Researcher: This site on the sporulation protein YabP, from Oscillospiraceae, poses a mixed chemical problem: its strands present hydrophobic side chains and polar backbone groups right beside acidic residues, and a helical minibinder has to accommodate them all.

The target is: MGTEHSAILENRERLQLSGVTAIDSFDDRAVVLYTNCGQLTILGRQLHMQQISVETGDVIVEGEVQAMRYSDRSRTAPDGLLGRLLR

The starting binder is: SPKEEVKKLIEEMKKELKEIEKKVKESEEKESAGLVGVIDEELQEVHDKAMKALNILLAMKKSAEELEKELVKIMNHFAELKRRVRAIRAAAQ

Computed backbone of the complex, before any changes:
């Protein structure tokens, strides 16, 4: 029973996430998703989905990771500064 | 059912991406940004469907291996097309 979240970043190229509960947006420059520990924003280049396992909320993102930021934002607030940046 | 809704979204997105791919290829070959606005709108629609489908699966919290693999392929195809459109736009400036 997963109430945990982990983020393991290797070589700024492979990000392995657990405890993902929802996803707000995804493209090759940005990923916004929700975890058991809050909203996580990932900025980068050539980001792509390698794997998702929805039963456990495991997600593997690959590419060049440039920034990662957590916030306590609710799942229903994707339209702030970040929404404008993902245009 | 939730799985049937996801299957429907996946089939729609597959068809839409195939048509978008044609427009991107044409734009690359002509070195023209005339279709970029239409392509951007169509890609946004695919993105919204993909997020909806993925969130349906996440809310189910049940194994859905085939649908997961399909969605991964769709999301990566979407990301590739976004990158190619950015290159077309940059070349037109």
């Amino acid at each position: 029973m997963g109430t945990e979240h982990s983020a393991i970043l290797e070589n700024r190229e492979r990000l392995q996430l657990s405890g993902v509960t929802a996803i707000d947006s995804f493209d090759d420059r940005a990923v916004v998703l929700y975890t058991n520990c809050g909203q996580l924003t990932i900025l980068g280049r050539q980001l792509h989905m390698q794997q998702i396992s929805v039963e456990t909320g495991d997600v593997i993102v690959e590419g060049e990771v440039q920034a990662m930021r957590y916030s306590d934002r609710s799942r229903t607030a994707p339209d702030g500064l970040l929404g404008r940046l993902l245009r | 059912s939730p799985k049937e809704e996801v299957k429907k979204l996946i089939e729609e997105m597959k068809k839409e991406l195939k048509e978008i791919e044609k427009k991107v290829k044409e734009s690359e070959e002509k070195e023209s940004a005339g279709l970029v606005g239409v392509i951007d709108e169509e890609l946004q629609e695919v993105h919204d469907k993909a997020m909806k489908a993925l969130n349906i699966l996440l809310a189910m919290k049940k194994s859905a291996e085939e649908l997961e693999k399909e969605l991964v392929k769709i999301m990566n195809h979407f990301a590739e097309l976004k990158r190619r459109v950015r290159a077309i736009r940059a070349a037109a400036q």

Modeller: The structures and binding outcomes we discuss all come from computation, and none has been measured.

Researcher: Binder Leu57, in helix 2, rests against target Val54. How does predicted affinity change with L57I?

Modeller: It falls sharply. The variant cannot be placed reliably on the target, so its contacts are unknown. Branching closer to the backbone may fit poorly here. The starting design remains the running best.

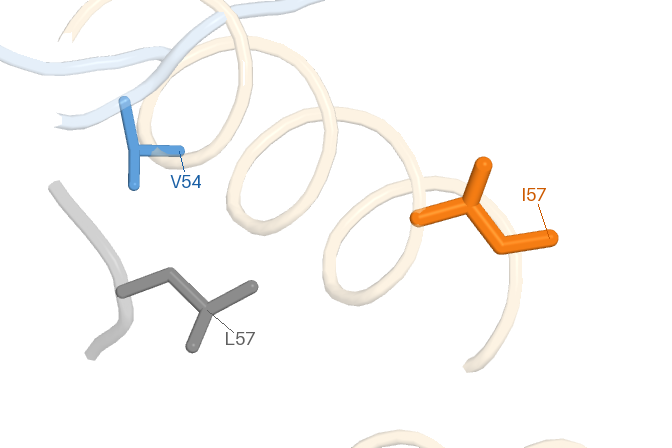
L57I near target Val54, with the variant overlaid on the earlier design's pose, the old side chain gray, the new one orange and the target blue. These views use one predicted model apiece and draw its polar contacts as dashes; the text counts only contacts that most of the models share.

Researcher: Binder Arg83, in helix 3, lies against target Asp28. Does R83M improve complementarity?

Modeller: Yes, predicted binding improves. Methionine keeps that contact and also reaches target Gln46. Arginine shows no salt bridge here, so packing may matter more than charge. R83M is carried forward.

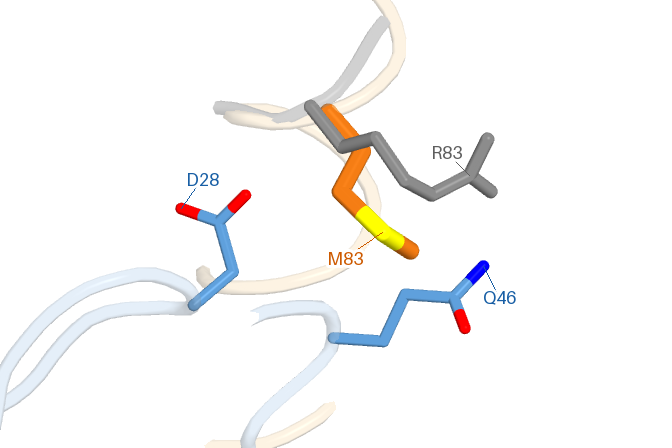
R83M with target Asp28 and Gln46.

Researcher: Binder Lys62, in a loop, grazes target Val54 and Glu55. Is K62R likely to reinforce the interaction?

Modeller: No, it is predicted to undermine it severely. Arginine keeps the charge and grazes the same residues, so the contacts do not explain the loss.

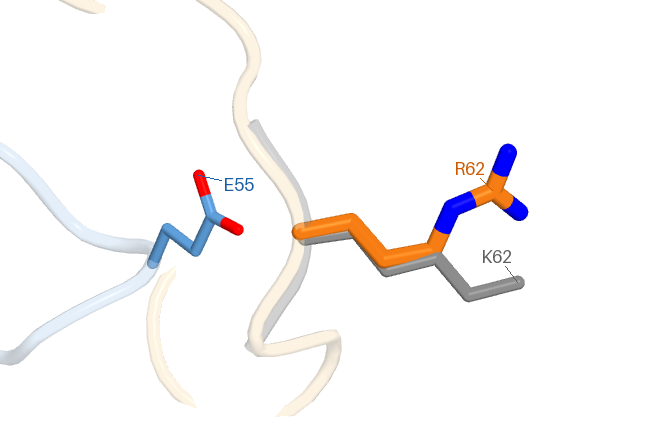
K62R with target Glu55.

Researcher: Could K62F, replacing that same lightly engaged lysine, cost the binder some grip?

Modeller: No, the modelled grip tightens. Phenylalanine only brushes target Val54, too little contact to establish a cause, though an effect on the loop's shape is possible. K62F joins R83M in the running best.

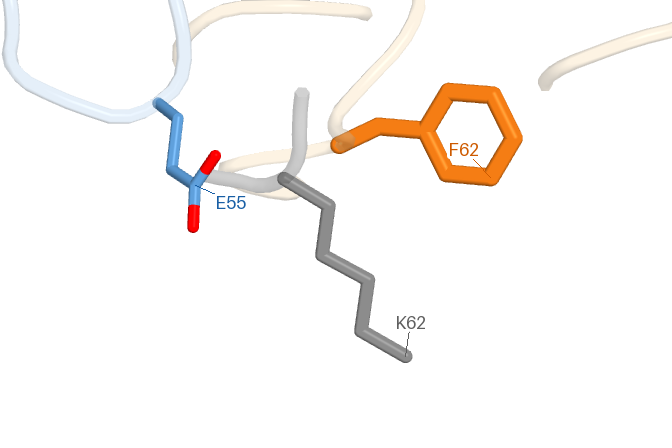
K62F with target Glu55.

Researcher: Binder Arg86, in helix 3, forms a salt bridge with target Asp28 but also lies against the positive target Arg29. What does R86T do to predicted affinity?

Modeller: It holds about steady. Threonine has no lasting target contact, and binder Lys82 loses its packing against target Asp27. Losing an attraction and a repulsion together may roughly cancel out. The binder keeps Arg86.

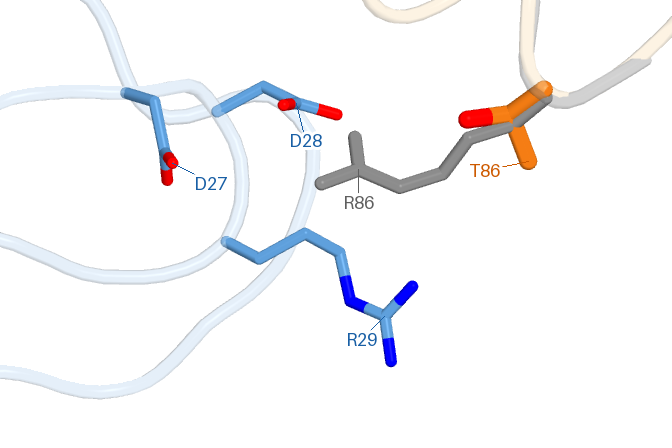
R86T with target Asp27, Asp28 and Arg29.

Researcher: Binder Ser63, in the loop, just reaches target Glu55. Does S63A improve the fit?

Modeller: No, predicted binding worsens. Alanine skims target Val54 and Glu55, which explains little. The serine hydroxyl may help support the loop.

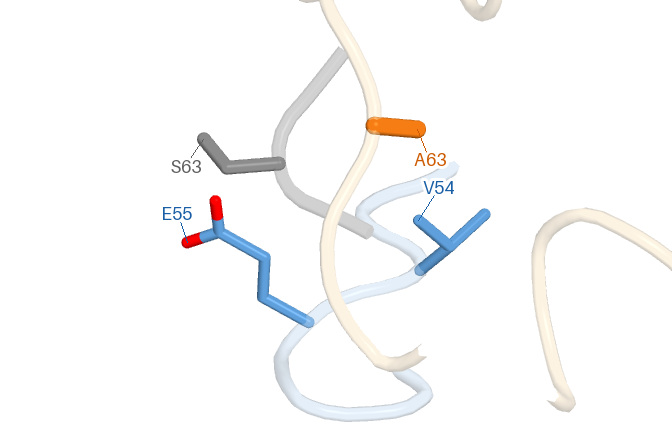
S63A with target Val54 and Glu55.

Researcher: Binder Lys82, in helix 3, sits against target Asp27. Is K82R likely to reinforce the interaction?

Modeller: No, the prediction leaves it much as it is. Arginine meets the same aspartate, suggesting that either positive side chain suits this acidic spot. Lysine stays.

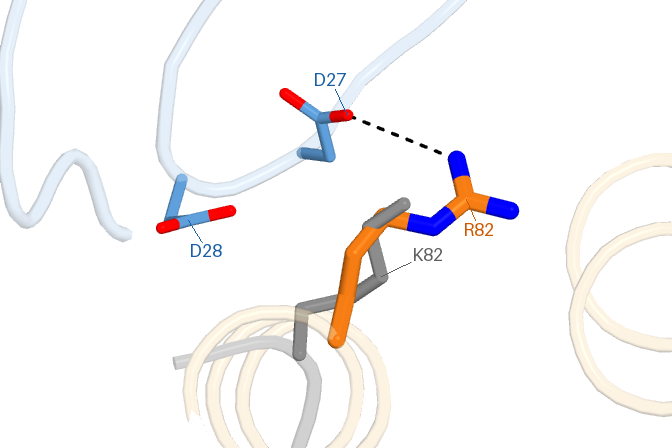
K82R with target Asp27 and Asp28.

Researcher: Binder Leu54, in helix 2, nestles against target Ile23 and Ile52. Could L54S cost some grip?

Modeller: Yes, the predicted grip loosens. Serine retains only a faint contact with target Ile23, although binder Ala79 gains packing against target Phe26. A small polar side chain probably leaves the isoleucines poorly covered.

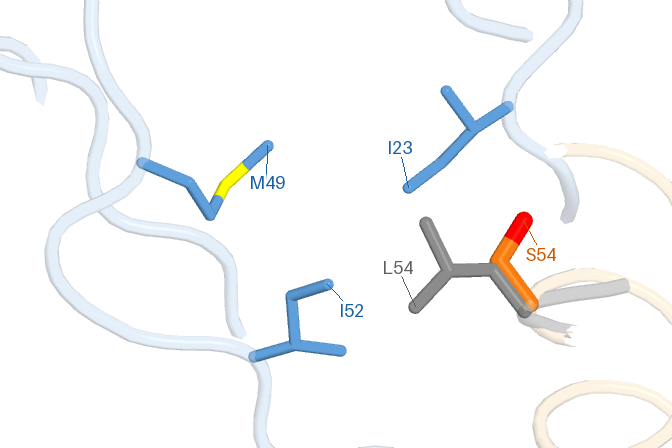
L54S with target Ile23, Met49 and Ile52.

Researcher: How does predicted affinity respond to L54V, replacing the same leucine beside those isoleucines?

Modeller: It rises. Valine keeps the packing against target Ile23 and Ile52, and binder Met75 now reaches target Ile52 too. A compact side chain that is still hydrophobic may let its neighbours settle closer. L54V enters the running best, so binder and target now each have a Val54.

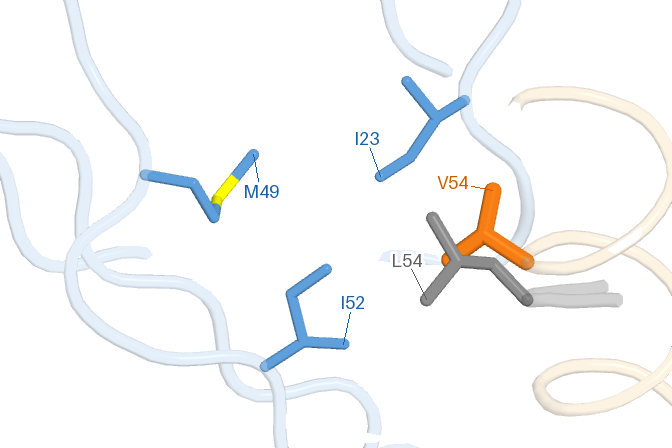
L54V with target Ile23, Met49 and Ile52.

Researcher: Binder Lys61, in the loop, makes glancing contact with target Val54 and Glu55. Does K61L improve complementarity?

Modeller: No, computed binding becomes much worse. Leucine only grazes target Glu55. Losing a positive charge near that glutamate could contribute, but such faint contacts hardly account for the size of the drop.

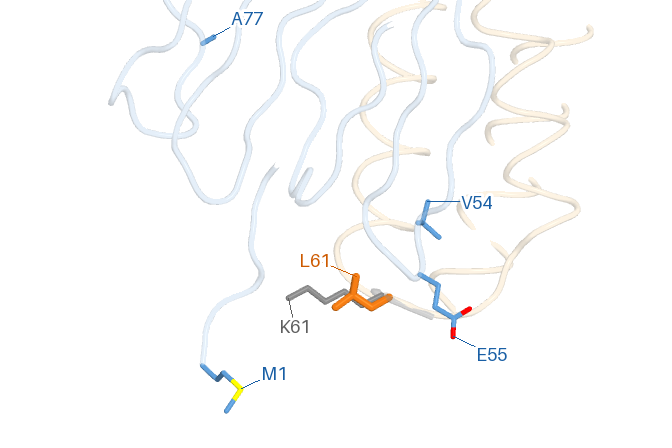
K61L with target Met1, Val54, Glu55 and Ala77.

Researcher: Binder Glu68, in helix 3, lies along target Ile52, Ser53 and Val54, and hydrogen bonds to that valine's backbone. Is E68Y likely to reinforce the interaction?

Modeller: No, it is expected to weaken it greatly. Tyrosine contacts only target Val54, without the hydrogen bond. Binder Val54 also loses target Ile52, while binder Leu57 and Leu58 lose target Val54. Glutamate seems to anchor this stretch, and the bulky ring may add to the disruption.

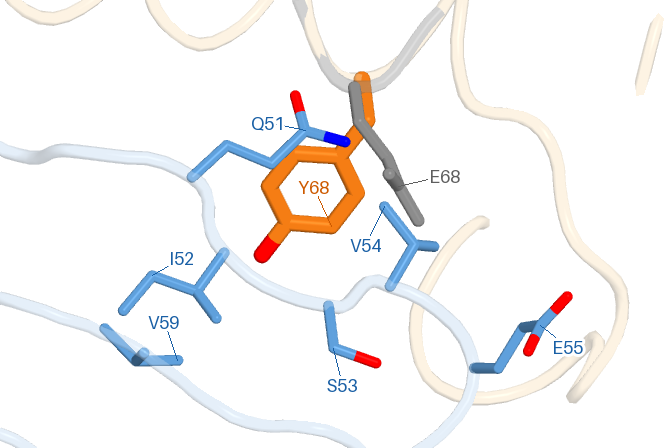
E68Y with target Gln51, Ile52, Ser53, Val54, Glu55 and Val59.

Researcher: Could E68L, replacing that same hydrogen-bonded glutamate, cost some grip?

Modeller: Yes, the modelled grip loosens, though less than with tyrosine. Leucine meets target Ile52 and Val54, but its side chain cannot hydrogen bond. Binder Val54, Leu57 and Val72 lose their packing against target Ile52, Val54 and Gln51, respectively. Hydrophobic contact apparently cannot replace the polar anchor.

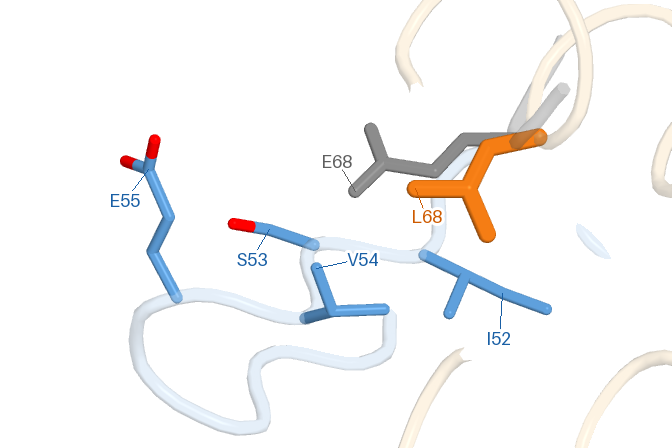
E68L with target Ile52, Ser53, Val54 and Glu55.

Researcher: Binder Asn76, in helix 3, touches target His48 and Met49 and hydrogen bonds to the methionine's backbone. What happens to predicted affinity with N76Y?

Modeller: It falls steeply. Tyrosine keeps only the contact with target His48. Binder Val72 gains target Gln50, but binder Val54, Val72 and Met75 all lose target Ile52. The missing hydrogen bond and the ring's bulk are plausible causes.

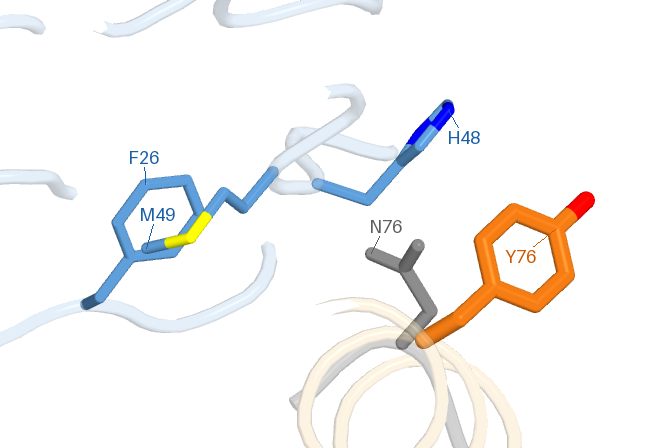
N76Y with target Phe26, His48 and Met49.

Researcher: Binder Leu58, in helix 2, covers target Thr21, Ala22 and Val54. Does L58N make a better match?

Modeller: No, predicted binding is far worse. Asparagine forms a hydrogen bond to the backbone of target Thr21 but gives up the leucine's packing. The new bond probably cannot repay the lost hydrophobic cover and the cost of taking an amide out of water.

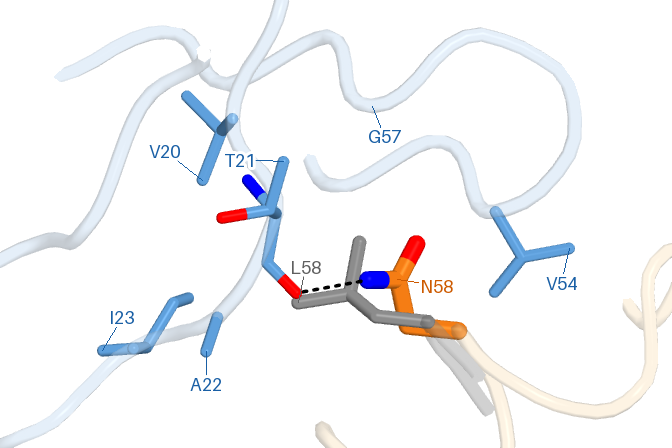
L58N with target Val20, Thr21, Ala22, Ile23, Val54 and Gly57.

Researcher: Back at binder Asn76, beside target His48 and bonded to target Met49, is N76Q likely to reinforce the interaction?

Modeller: No, predicted binding is about the same. Glutamine keeps the backbone hydrogen bond, though not the asparagine's packing. Binder Val72 gains target Gln50 and binder Met75 gains target Met49, while the same contacts with target Ile52 vanish as with tyrosine. That comparison suggests the hydrogen bond is what matters here. Asparagine stays.

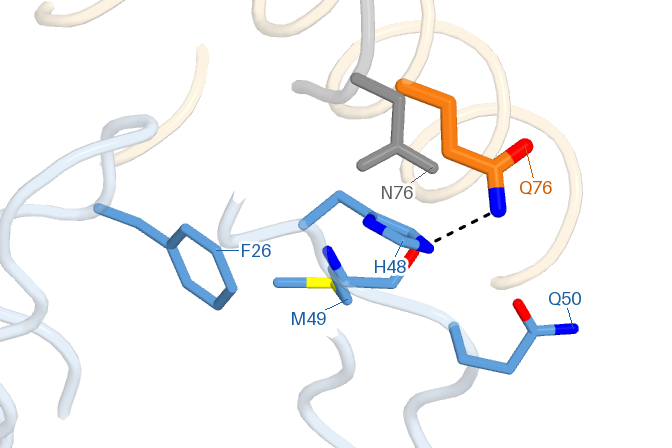
N76Q with target Phe26, His48, Met49 and Gln50.

Researcher: Binder Lys61 sits at the fringe of target Val54 and Glu55. Could K61P cost some grip?

Modeller: Yes, the computed grip loosens. Proline makes no consistent target contact. Like leucine, it removes the charge, and it may also constrain the loop, but the contacts leave the cause open.

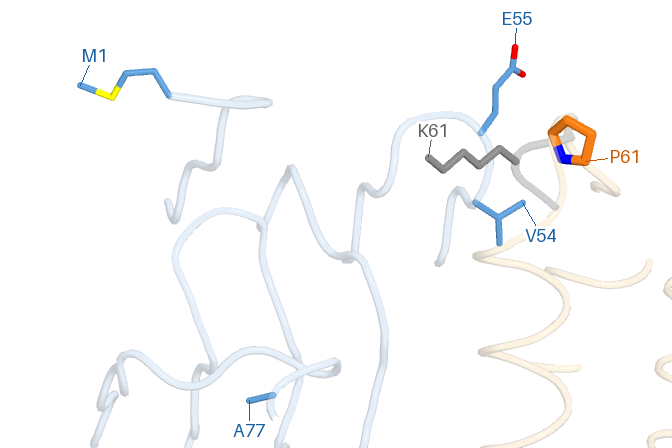
K61P with target Met1, Val54, Glu55 and Ala77.

Researcher: In the running best, binder Lys82 both rests against target Asp27 and forms a salt bridge with it. How does K82E change predicted affinity?

Modeller: It falls. Glutamate loses that pairing and merely brushes target Asp28, and binder Met83 loses target Gln46. Repulsion from the aspartates is a likely reason, consistent with arginine being tolerated here.

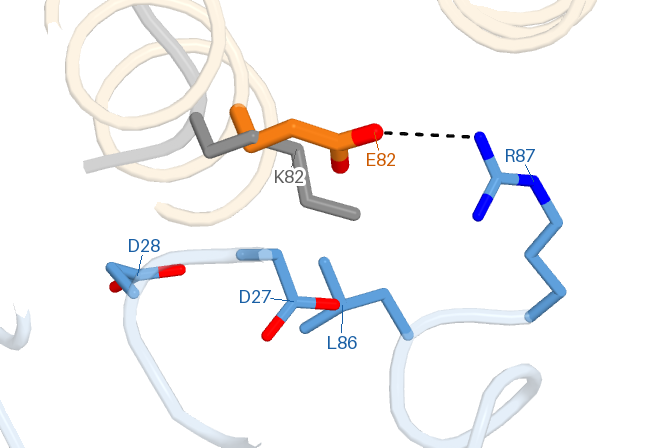
K82E with target Asp27, Asp28, Leu86 and Arg87.

Researcher: Binder Met75, in helix 3, fits against target Phe26 and Ile52. Does M75H improve complementarity?

Modeller: No, modelled binding worsens greatly. Histidine contacts target Phe26 and His48 and hydrogen bonds to the phenylalanine's backbone, but misses target Ile52. Binder Val54 and Val72 lose that isoleucine too, and binder Asn76 loses its packing against target Met49. A rigid polar ring probably fills this space less well than flexible methionine.

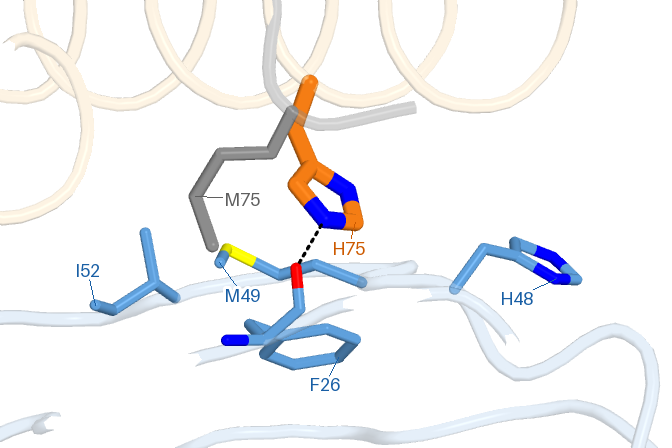
M75H with target Phe26, His48, Met49 and Ile52.

Researcher: Which design is best overall?

Modeller: The one carrying L54V, K62F and R83M. It is predicted to bind far better than the start, and its interface is modelled with confidence.

Its sequence is: SPKEEVKKLIEEMKKELKEIEKKVKESEEKESAGLVGVIDEELQEVHDKAMKAVNILLAMKFSAEELEKELVKIMNHFAELKMRVRAIRAAAQ

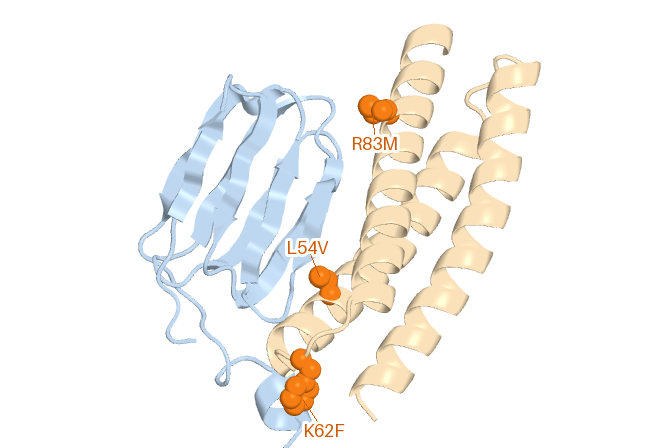
The whole final complex, with the target pale blue, the binder pale orange and the side chains that differ from the start as orange spheres.

Researcher: What does this target want from a binder?

Modeller: The predictions favor hydrophobic cover over target Ile23, Phe26, Ile52 and Val54, supplied by binder Val54, Leu57, Leu58 and Met75. Shape matters at each position: a side chain branched near the backbone helps at binder position 54 but fares badly at 57.

Around that core, they favor hydrogen bonds to the target backbone from binder Glu68 and from an amide at position 76. Binder His47 and Asn55 also bond to the backbone, and binder Met51 covers target Ile23 through Phe26, though no variant tests them. Near the target's aspartates, the predictions favor a positive charge at binder position 82 and methionine at 83, while 86 tolerates threonine. In the binder's loop, they favor Lys61, Phe62 and Ser63, for reasons the contacts do not reveal.

They argue against making the core polar even to gain a hydrogen bond, replacing the backbone anchors with bulky or nonpolar side chains, and facing the aspartates with an acid. They also warn against assuming that a loop residue is free to change because it makes little contact.